# Nanobody design against proteasome assembly chaperone 4 from Saprolegniaceae

Target sequence: MADQVTTMMDGLHVAQDPAAADGARIINFSSKFVDQAFNVQLWLLEHACFVWIGLTSDAAALGSLSTAIKTPYDPFPLAASLLGGPGDEAEAQIAQRLVLKTKKQVFVSCNLPDDPELAAFVERAILARLRDEAFV

Starting nanobody, numbered sequentially: QVQLVESGGGLVQAGGSLRLSCAASGFTFSLEFMYWYRQAPGKEREWVAAISPYGRLTEYADSVKGRFTISRDNAKNTVYLQMNSLKPEDTAVYYCYVWGYDDYWGQGTQVTVSA

Co-folded model of the target and the binder:
């Protein structure tokens, strides 16, 4: 049986999650796009989702942080920068797109170089994992 | 409205070549990974090839590696599958597929490889 998740993502490695018994779903996974390995941490909460993204080669740091939420005033989710200032539009846009899919407030810290193809790959890897967790 | 339309299928003798095309519309093509799948009679649909949004990464099923080439033209919103050294085992309906925020299958195009 062909699994849609296995096609382009054949090299996607899912890191062993921390013990799920500590009351929040915290998921860690890593993968590689071409020659760039990256790590993702997801916090899956009842009314929110947190996403951290960074290259394996970089020291783990929060860096910047953006959030997005659906409001009654605009069909497209509202975004705001919480840390690192307004210069990271890609981070905020990932948050906005994930709000539309998860129907929850989303927080994103995206610590990737300015590479749209890498960013697109990482975003799809996150979507694949969210589907596997039945969060979307 | 998402639409994927395959073309270029047909009947060809073993050892021959075909080029399939998939015209896409209704979504931001240049942001999406694109896929080719195939389904032989009586068999499950199987993955054939994948291509990243700008073509920097391509991947192939072992059964077609070295014979098939996936490519894309973002200016034309089109994905291609160049199939060389065709074998009767390549006989199938070939489907274009997009996965991500939108999940859509094309209608398929028949490829028949005669011995």
């Amino acid at each position: 049986m062909a699994d849609q998740v296995t096609t382009m993502m054949d090299g996607l490695h899912v890191a062993q999650d921390p013990a799920a018994a500590d009351g929040a779903r915290i998921i860690n996974f890593s993968s590689k796009f071409v020659d760039q390995a990256f790590n993702v941490q997801l916090w899956l909460l009842e009314h929110a989702c947190f996403v951290w993204i960074g290259l394996t080669s970089d020291a783990a740091a929060l860096g910047s942080l953006s959030t997005a939420i659906k409001t009654p005033y605009d069909p497209f989710p509202l975004a705001a920068s919480l840390l690192g200032g307004p210069g990271d539009e890609a981070e905020a846009q990932i948050a906005q797109r994930l709000v539309l899919k998860t129907k929850k407030q989303v927080f994103v810290s995206c610590n990737l170089p300015d590479d749209p193809e890498l960013a697109a790959f990482v975003e799809r890897a996150i979507l694949a994992r969210l589907r596997d967790e039945a969060f979307v | 409205q998402v639409q994927l339309v395959e073309s270029g299928g047909g009947l060809v003798q073993a050892g021959g070549s075909l080029r399939l095309s998939c015209a896409a519309s209704g979504f931001t093509f240049s942001l999406e990974f694109m896929y080719w799948y195939r389904q032989a009679p009586g068999k499950e649909r199987e993955w054939v090839a994948a291509i990243s949004p700008y073509g920097r990464l391509t991947e192939y099923a072992d059964s077609v590696k070295g014979r098939f080439t996936i490519s894309r033209d973002n200016a034309k919103n089109t994905v291609y599958l160049q199939m060389n050294s065709l074998k009767p085992e390549d006989t199938a309906v070939y489907y274009c597929y997009v996965w991500g925020y939108d999940d859509y299958w094309g209608q398929g195009t028949q490829v028949t490889v005669s011995a």

All structures and binding outcomes here are computational predictions, not measurements.

## 1. Gly100Leu

Our model suggested that Gly100Leu, in CDR3, enhanced recognition of the target. Glycine had grazed target Leu127 and Arg131, and leucine made no lasting contact, so the benefit may have come from the accompanying shift in pose. Binder Glu59 gained a salt bridge to target Arg124, binder Pro53 met target Ala120, and binder Trp99 moved from target Arg124 to Lys101. Binder Asp103 lost its salt bridge to target Arg131. This variant became the reference.

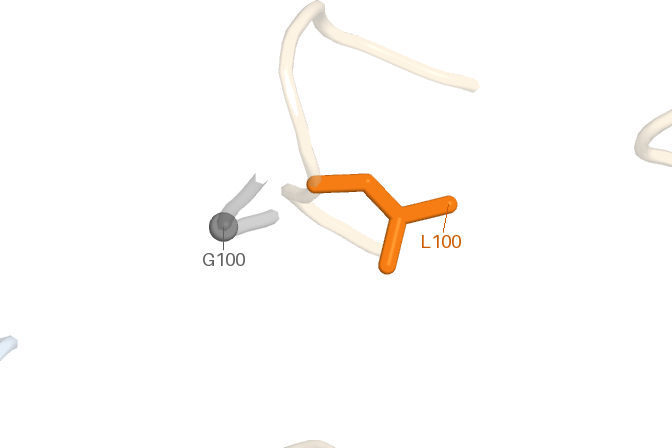
Gly100Leu, with the old binder overlaid on the new pose: old side chain gray, new orange, and target residues (none near enough here) blue. Here and below, any dashes link polar atoms that lie close in one sampled model; the text counts only contacts that most of the models share.

## 2. Trp99Glu

Trp99Glu, in CDR3, pushed predicted binding upward. Tryptophan had rested against target Lys101 and Leu127. Glutamate kept the Lys101 contact and formed salt bridges with target Lys101 and Arg131, suggesting that this basic patch suited an acid better than a large ring. The substitution was carried forward.

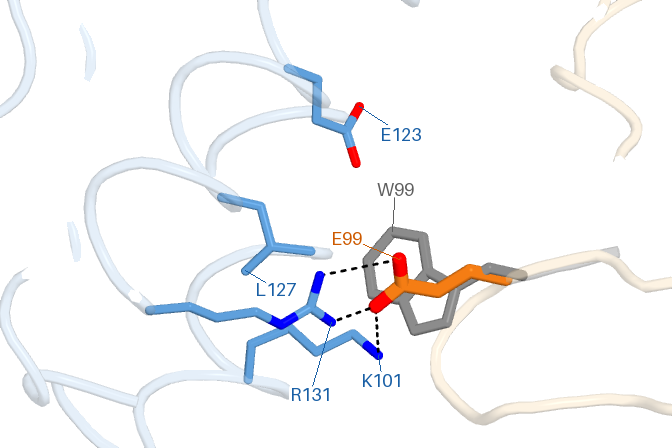
Trp99Glu with target Lys101, Glu123, Leu127 and Arg131.

## 3. Phe33Tyr

By the model's reckoning, the CDR1 variant Phe33Tyr was a much weaker binder than the reference. Both rings lay against target Ala120, Phe121 and Arg124. Binder Tyr35 gained a hydrogen bond to target Arg124, while binder Ser52 stopped packing against target Glu117. These changes hardly explained so large a drop, though a hydroxyl may be costly in this largely nonpolar site.

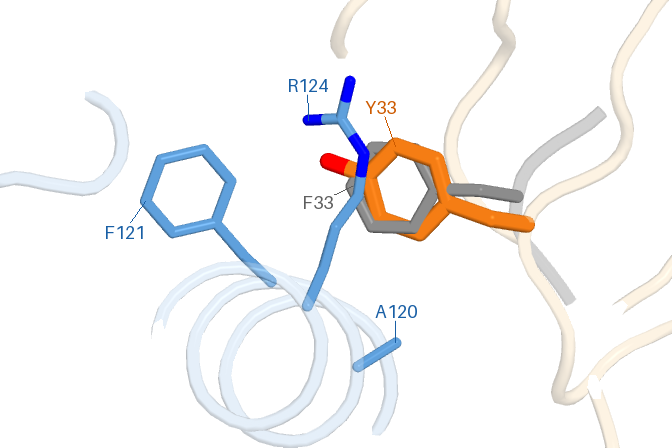
Phe33Tyr with target Ala120, Phe121 and Arg124.

## 4. Tyr54Phe

Tyr54Phe, in CDR2, was expected to leave binding about the same. Phenylalanine kept the packing against target Pro116 and Glu117 and the backbone hydrogen bond to Glu117, so the hydroxyl appeared dispensable. The reference retained tyrosine.

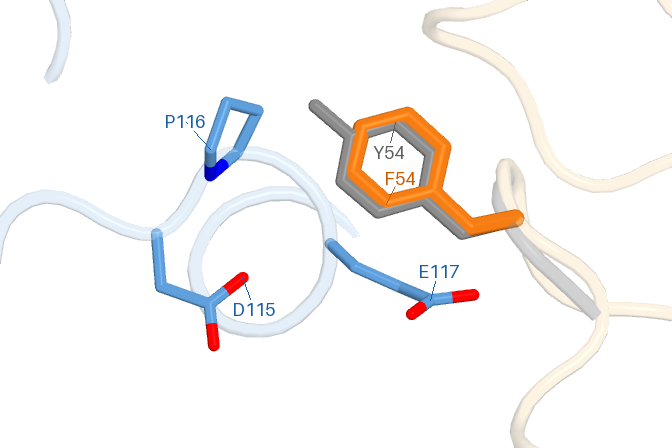
Tyr54Phe with target Asp115, Pro116 and Glu117.

## 5. Tyr35Trp

Binding was modelled for Tyr35Trp, in CDR1, and the substitution hurt it. Tryptophan pressed against target Arg124, which tyrosine had only brushed, but the pose shifted. Binder Glu99 gained a salt bridge to Arg124, while binder Glu32 and Glu59 lost theirs to target Arg97 and Arg124, respectively. The larger ring apparently cost more than it added.

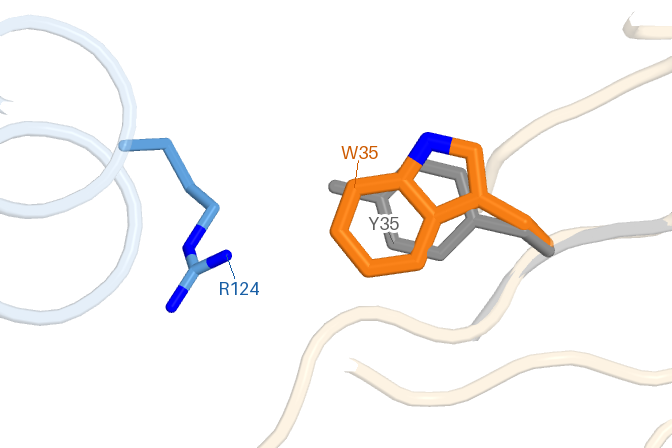
Tyr35Trp with target Arg124, the old binder overlaid on the new pose.

## 6. Arg56Ile

With Arg56Ile, in CDR2, the binder's predicted hold on the target loosened. Isoleucine still touched target Phe33 and Glu117, but lost arginine's salt bridges to target Asp115 and Glu117 and its backbone hydrogen bond to Glu117. This acidic patch seemed to need a positive charge as well as packing.

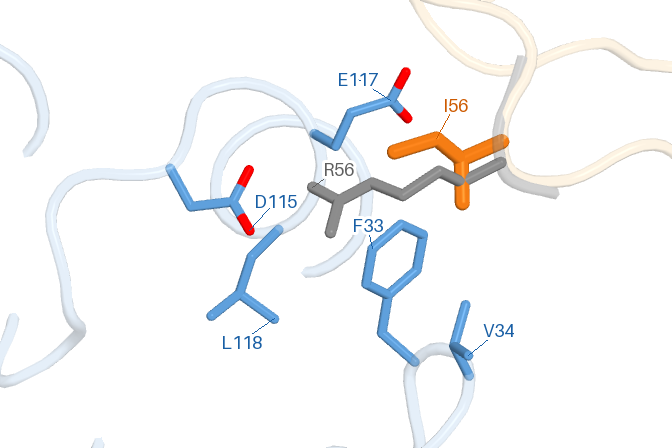
Arg56Ile with target Phe33, Val34, Asp115, Glu117 and Leu118.

## 7. Ala50Leu

Our model suggested that Ala50Leu, in CDR2, hindered recognition. Neither residue did more than graze target Arg124. Binder Tyr35 gained a hydrogen bond to that arginine, but the salt bridges from binder Glu32 and Glu59 disappeared. The extra bulk may have disturbed neighbouring side chains without supplying a useful contact.

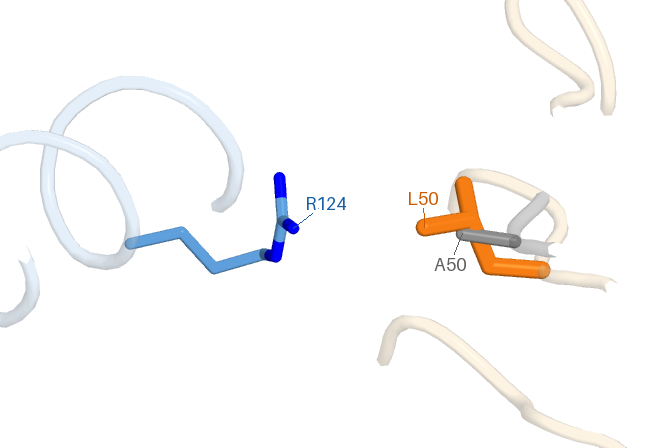
Ala50Leu with target Arg124.

## 8. Glu32Asp

Glu32Asp, in CDR1, moved predicted binding downward. Glutamate had formed a salt bridge with target Arg97, whereas aspartate found no steady partner. The charge was the same, so the shorter side chain probably lacked the reach.

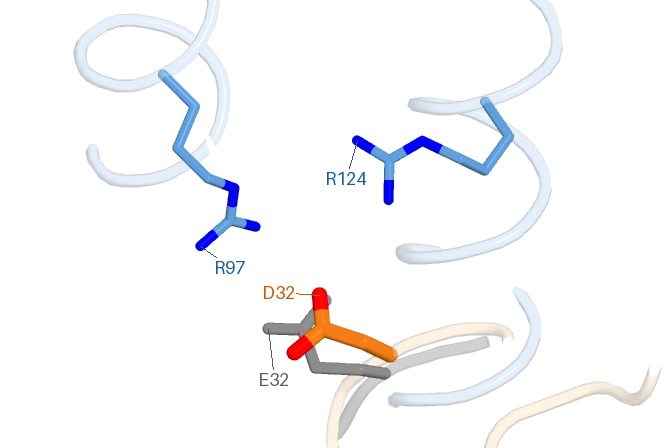
Glu32Asp with target Arg97 and Arg124.

## 9. Pro53Arg

The CDR2 variant Pro53Arg was computed to be a far weaker binder than the reference. Proline had sat against target Glu117 and Ala120 on a helix. With arginine, the model could not place the binder reliably. A compact, rigid residue may have been needed to fit the helix and shape the loop.

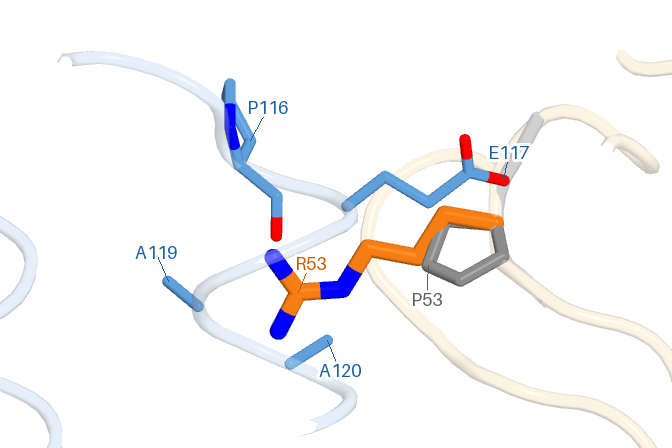
Pro53Arg overlaid on the earlier pose, with target Pro116, Glu117, Ala119 and Ala120.

## 10. Gly55Asp

The predicted effect of Gly55Asp, in CDR2, was weaker binding. Glycine's backbone had hydrogen-bonded to target Glu117, which aspartate scarcely contacted. Repulsion between the acids, or the loss of a backbone shape open to glycine, could account for this.

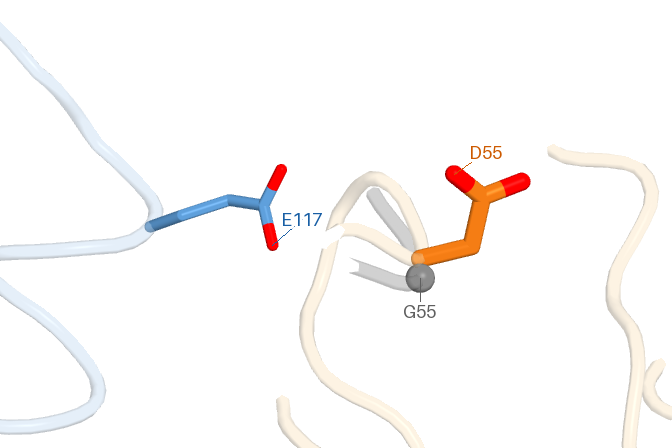
Gly55Asp with target Glu117.

## 11. Ser52Gly

When Ser52Gly, in CDR2, was modelled, it hurt binding badly. Serine had both packed against and hydrogen-bonded to target Glu117, and the variant yielded no trustworthy pose. Removing the hydroxyl and making the loop more flexible may have undone its grip on that glutamate.

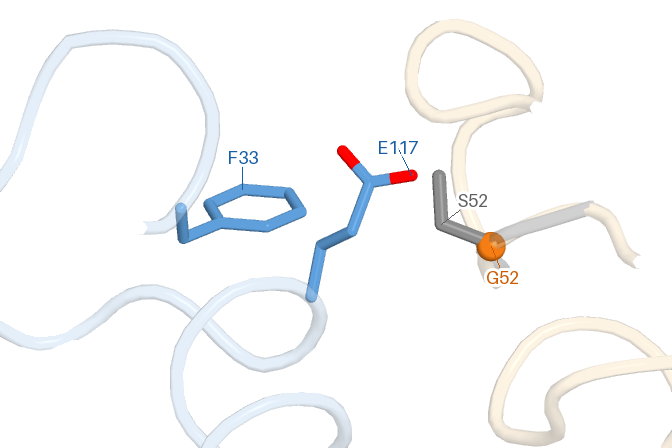
Ser52Gly overlaid on the earlier pose, with target Phe33 and Glu117.

## 12. Tyr101Ile

With Tyr101Ile, in CDR3, the predicted hold tightened. Like tyrosine, isoleucine lay against target Leu100, and it added a backbone hydrogen bond to target Lys101. The smaller side chain perhaps let the loop approach the helix more closely. The gain came although binder Glu32 lost its salt bridge to target Arg97 and binder Glu99 its packing against target Lys101. This variant became the reference.

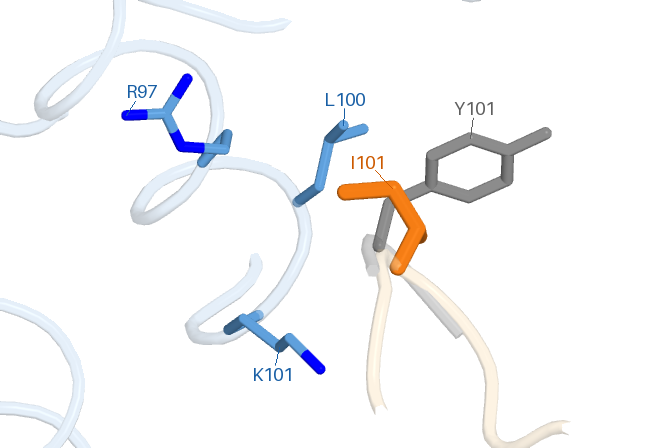
Tyr101Ile with target Arg97, Leu100 and Lys101.

## 13. Tyr35Lys

Our model suggested that Tyr35Lys greatly hindered recognition. In the current reference, binder Tyr35 hydrogen-bonded to target Arg124. Lysine made no stable contact, and its positive charge was probably unwelcome beside the arginine.

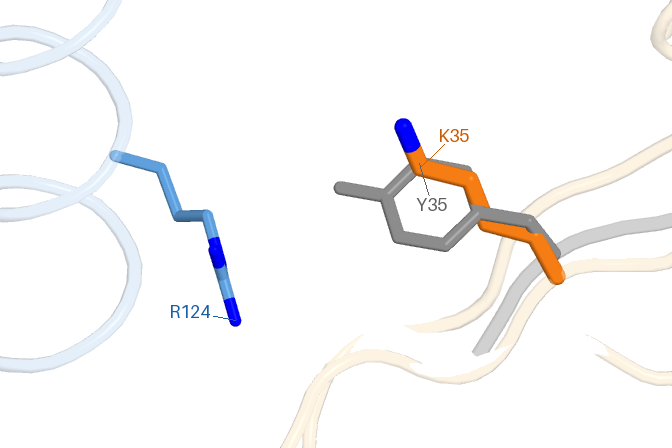
Tyr35Lys with target Arg124.

## 14. Arg56Tyr

Arg56Tyr drove predicted binding sharply downward. Arginine had bridged target Asp115 and Glu117, whereas tyrosine left the binder's placement uncertain. Like isoleucine, it lacked the charge, and its rigid ring may also have fitted poorly beside target Phe33.

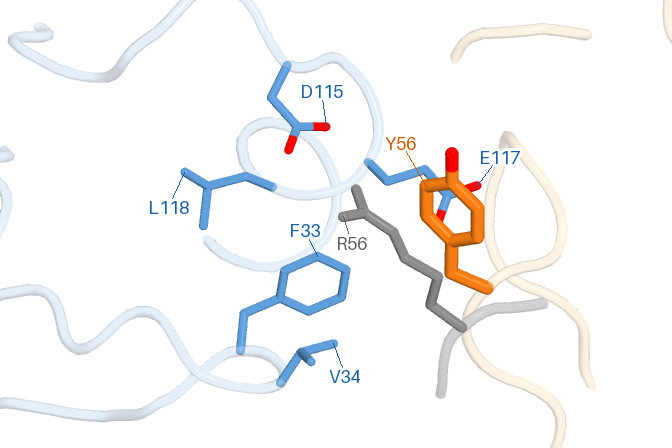
Arg56Tyr with target Phe33, Val34, Asp115, Glu117 and Leu118.

## 15. Tyr35Ser

By the model's reckoning, Tyr35Ser gave a weaker binder. Serine lost the hydrogen bond to target Arg124, presumably being too short. Binder Glu99 traded its salt bridges with target Lys101 and Arg131 for one with Arg124, and binder Leu100 lost a backbone hydrogen bond to target Lys101. Binder Glu32 regained its salt bridge to target Arg97, evidently without compensating.

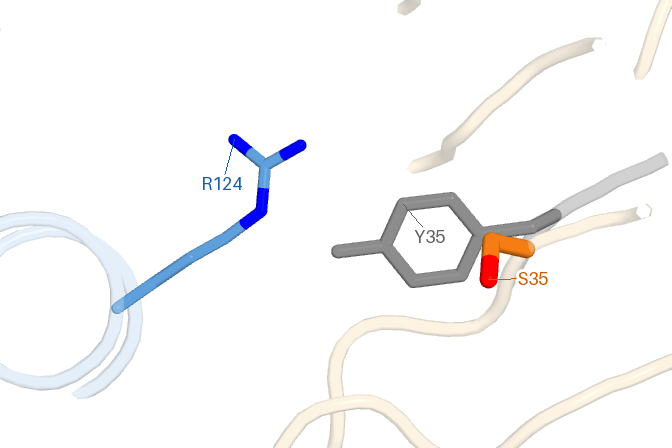
Tyr35Ser with target Arg124.

## 16. Tyr54Ile

Tyr54Ile was expected to weaken binding. Isoleucine preserved the packing and backbone hydrogen bond with target Glu117 but lost contact with target Pro116. Since phenylalanine had been tolerated, an aromatic ring against that proline appeared to be what mattered.

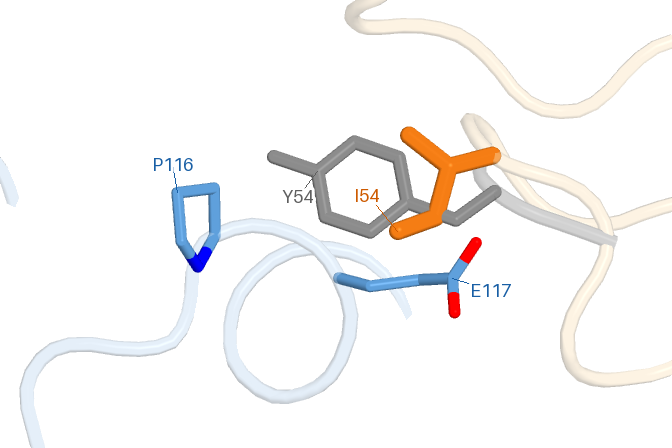
Tyr54Ile with target Pro116 and Glu117.

## 17. Ser52His

Binding was modelled for Ser52His, which hurt it severely. Serine had hydrogen-bonded to target Glu117, and histidine gave no dependable pose. Together with the glycine result, this suggested a need for a side chain that was both small and polar.

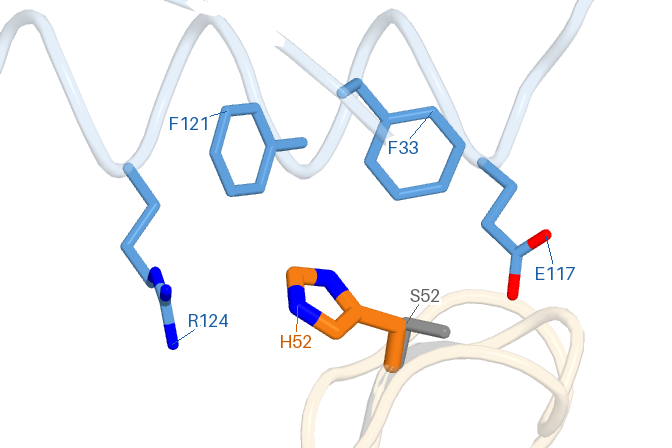
Ser52His overlaid on the earlier pose, with target Phe33, Glu117, Phe121 and Arg124.

## Final design

The best design combined Gly100Leu, Trp99Glu and Tyr101Ile. It was predicted to bind far better than the starting nanobody, with a confidently modelled interface.

Final sequence: QVQLVESGGGLVQAGGSLRLSCAASGFTFSLEFMYWYRQAPGKEREWVAAISPYGRLTEYADSVKGRFTISRDNAKNTVYLQMNSLKPEDTAVYYCYVELIDDYWGQGTQVTVSA

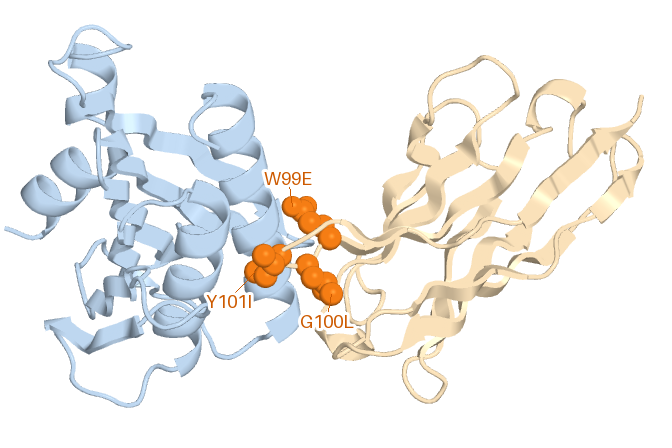
The final complex, with the target pale blue, the binder pale orange and the substituted side chains as orange spheres.

## What the target wants from a binder

The predictions favored a CDR2 closely fitted around target Glu117. On the binder, that meant a small hydrogen-bonding serine at 52, a compact proline at 53, an aromatic ring at 54 against target Pro116, glycine at 55, and arginine at 56 to pair with target Asp115 and Glu117.

Binder Phe33 and Leu57 covered the nonpolar surface around target Phe121, while binder Tyr35 and Glu59 supplied polar partners for target Arg124. In CDR3, the predictions favored an acid at 99 between target Lys101 and Arg131, followed by leucine and isoleucine with their backbones hydrogen-bonded to target Lys101.

The largest predicted penalties came from a hydroxyl on the ring at binder position 33, a positive charge at 35, and replacing Ser52 or Pro53, or putting tyrosine at 56. The predictions also argued against a shorter acid at 32, tryptophan or serine at 35, added bulk at 50, isoleucine at 54 or 56, and an acid at 55.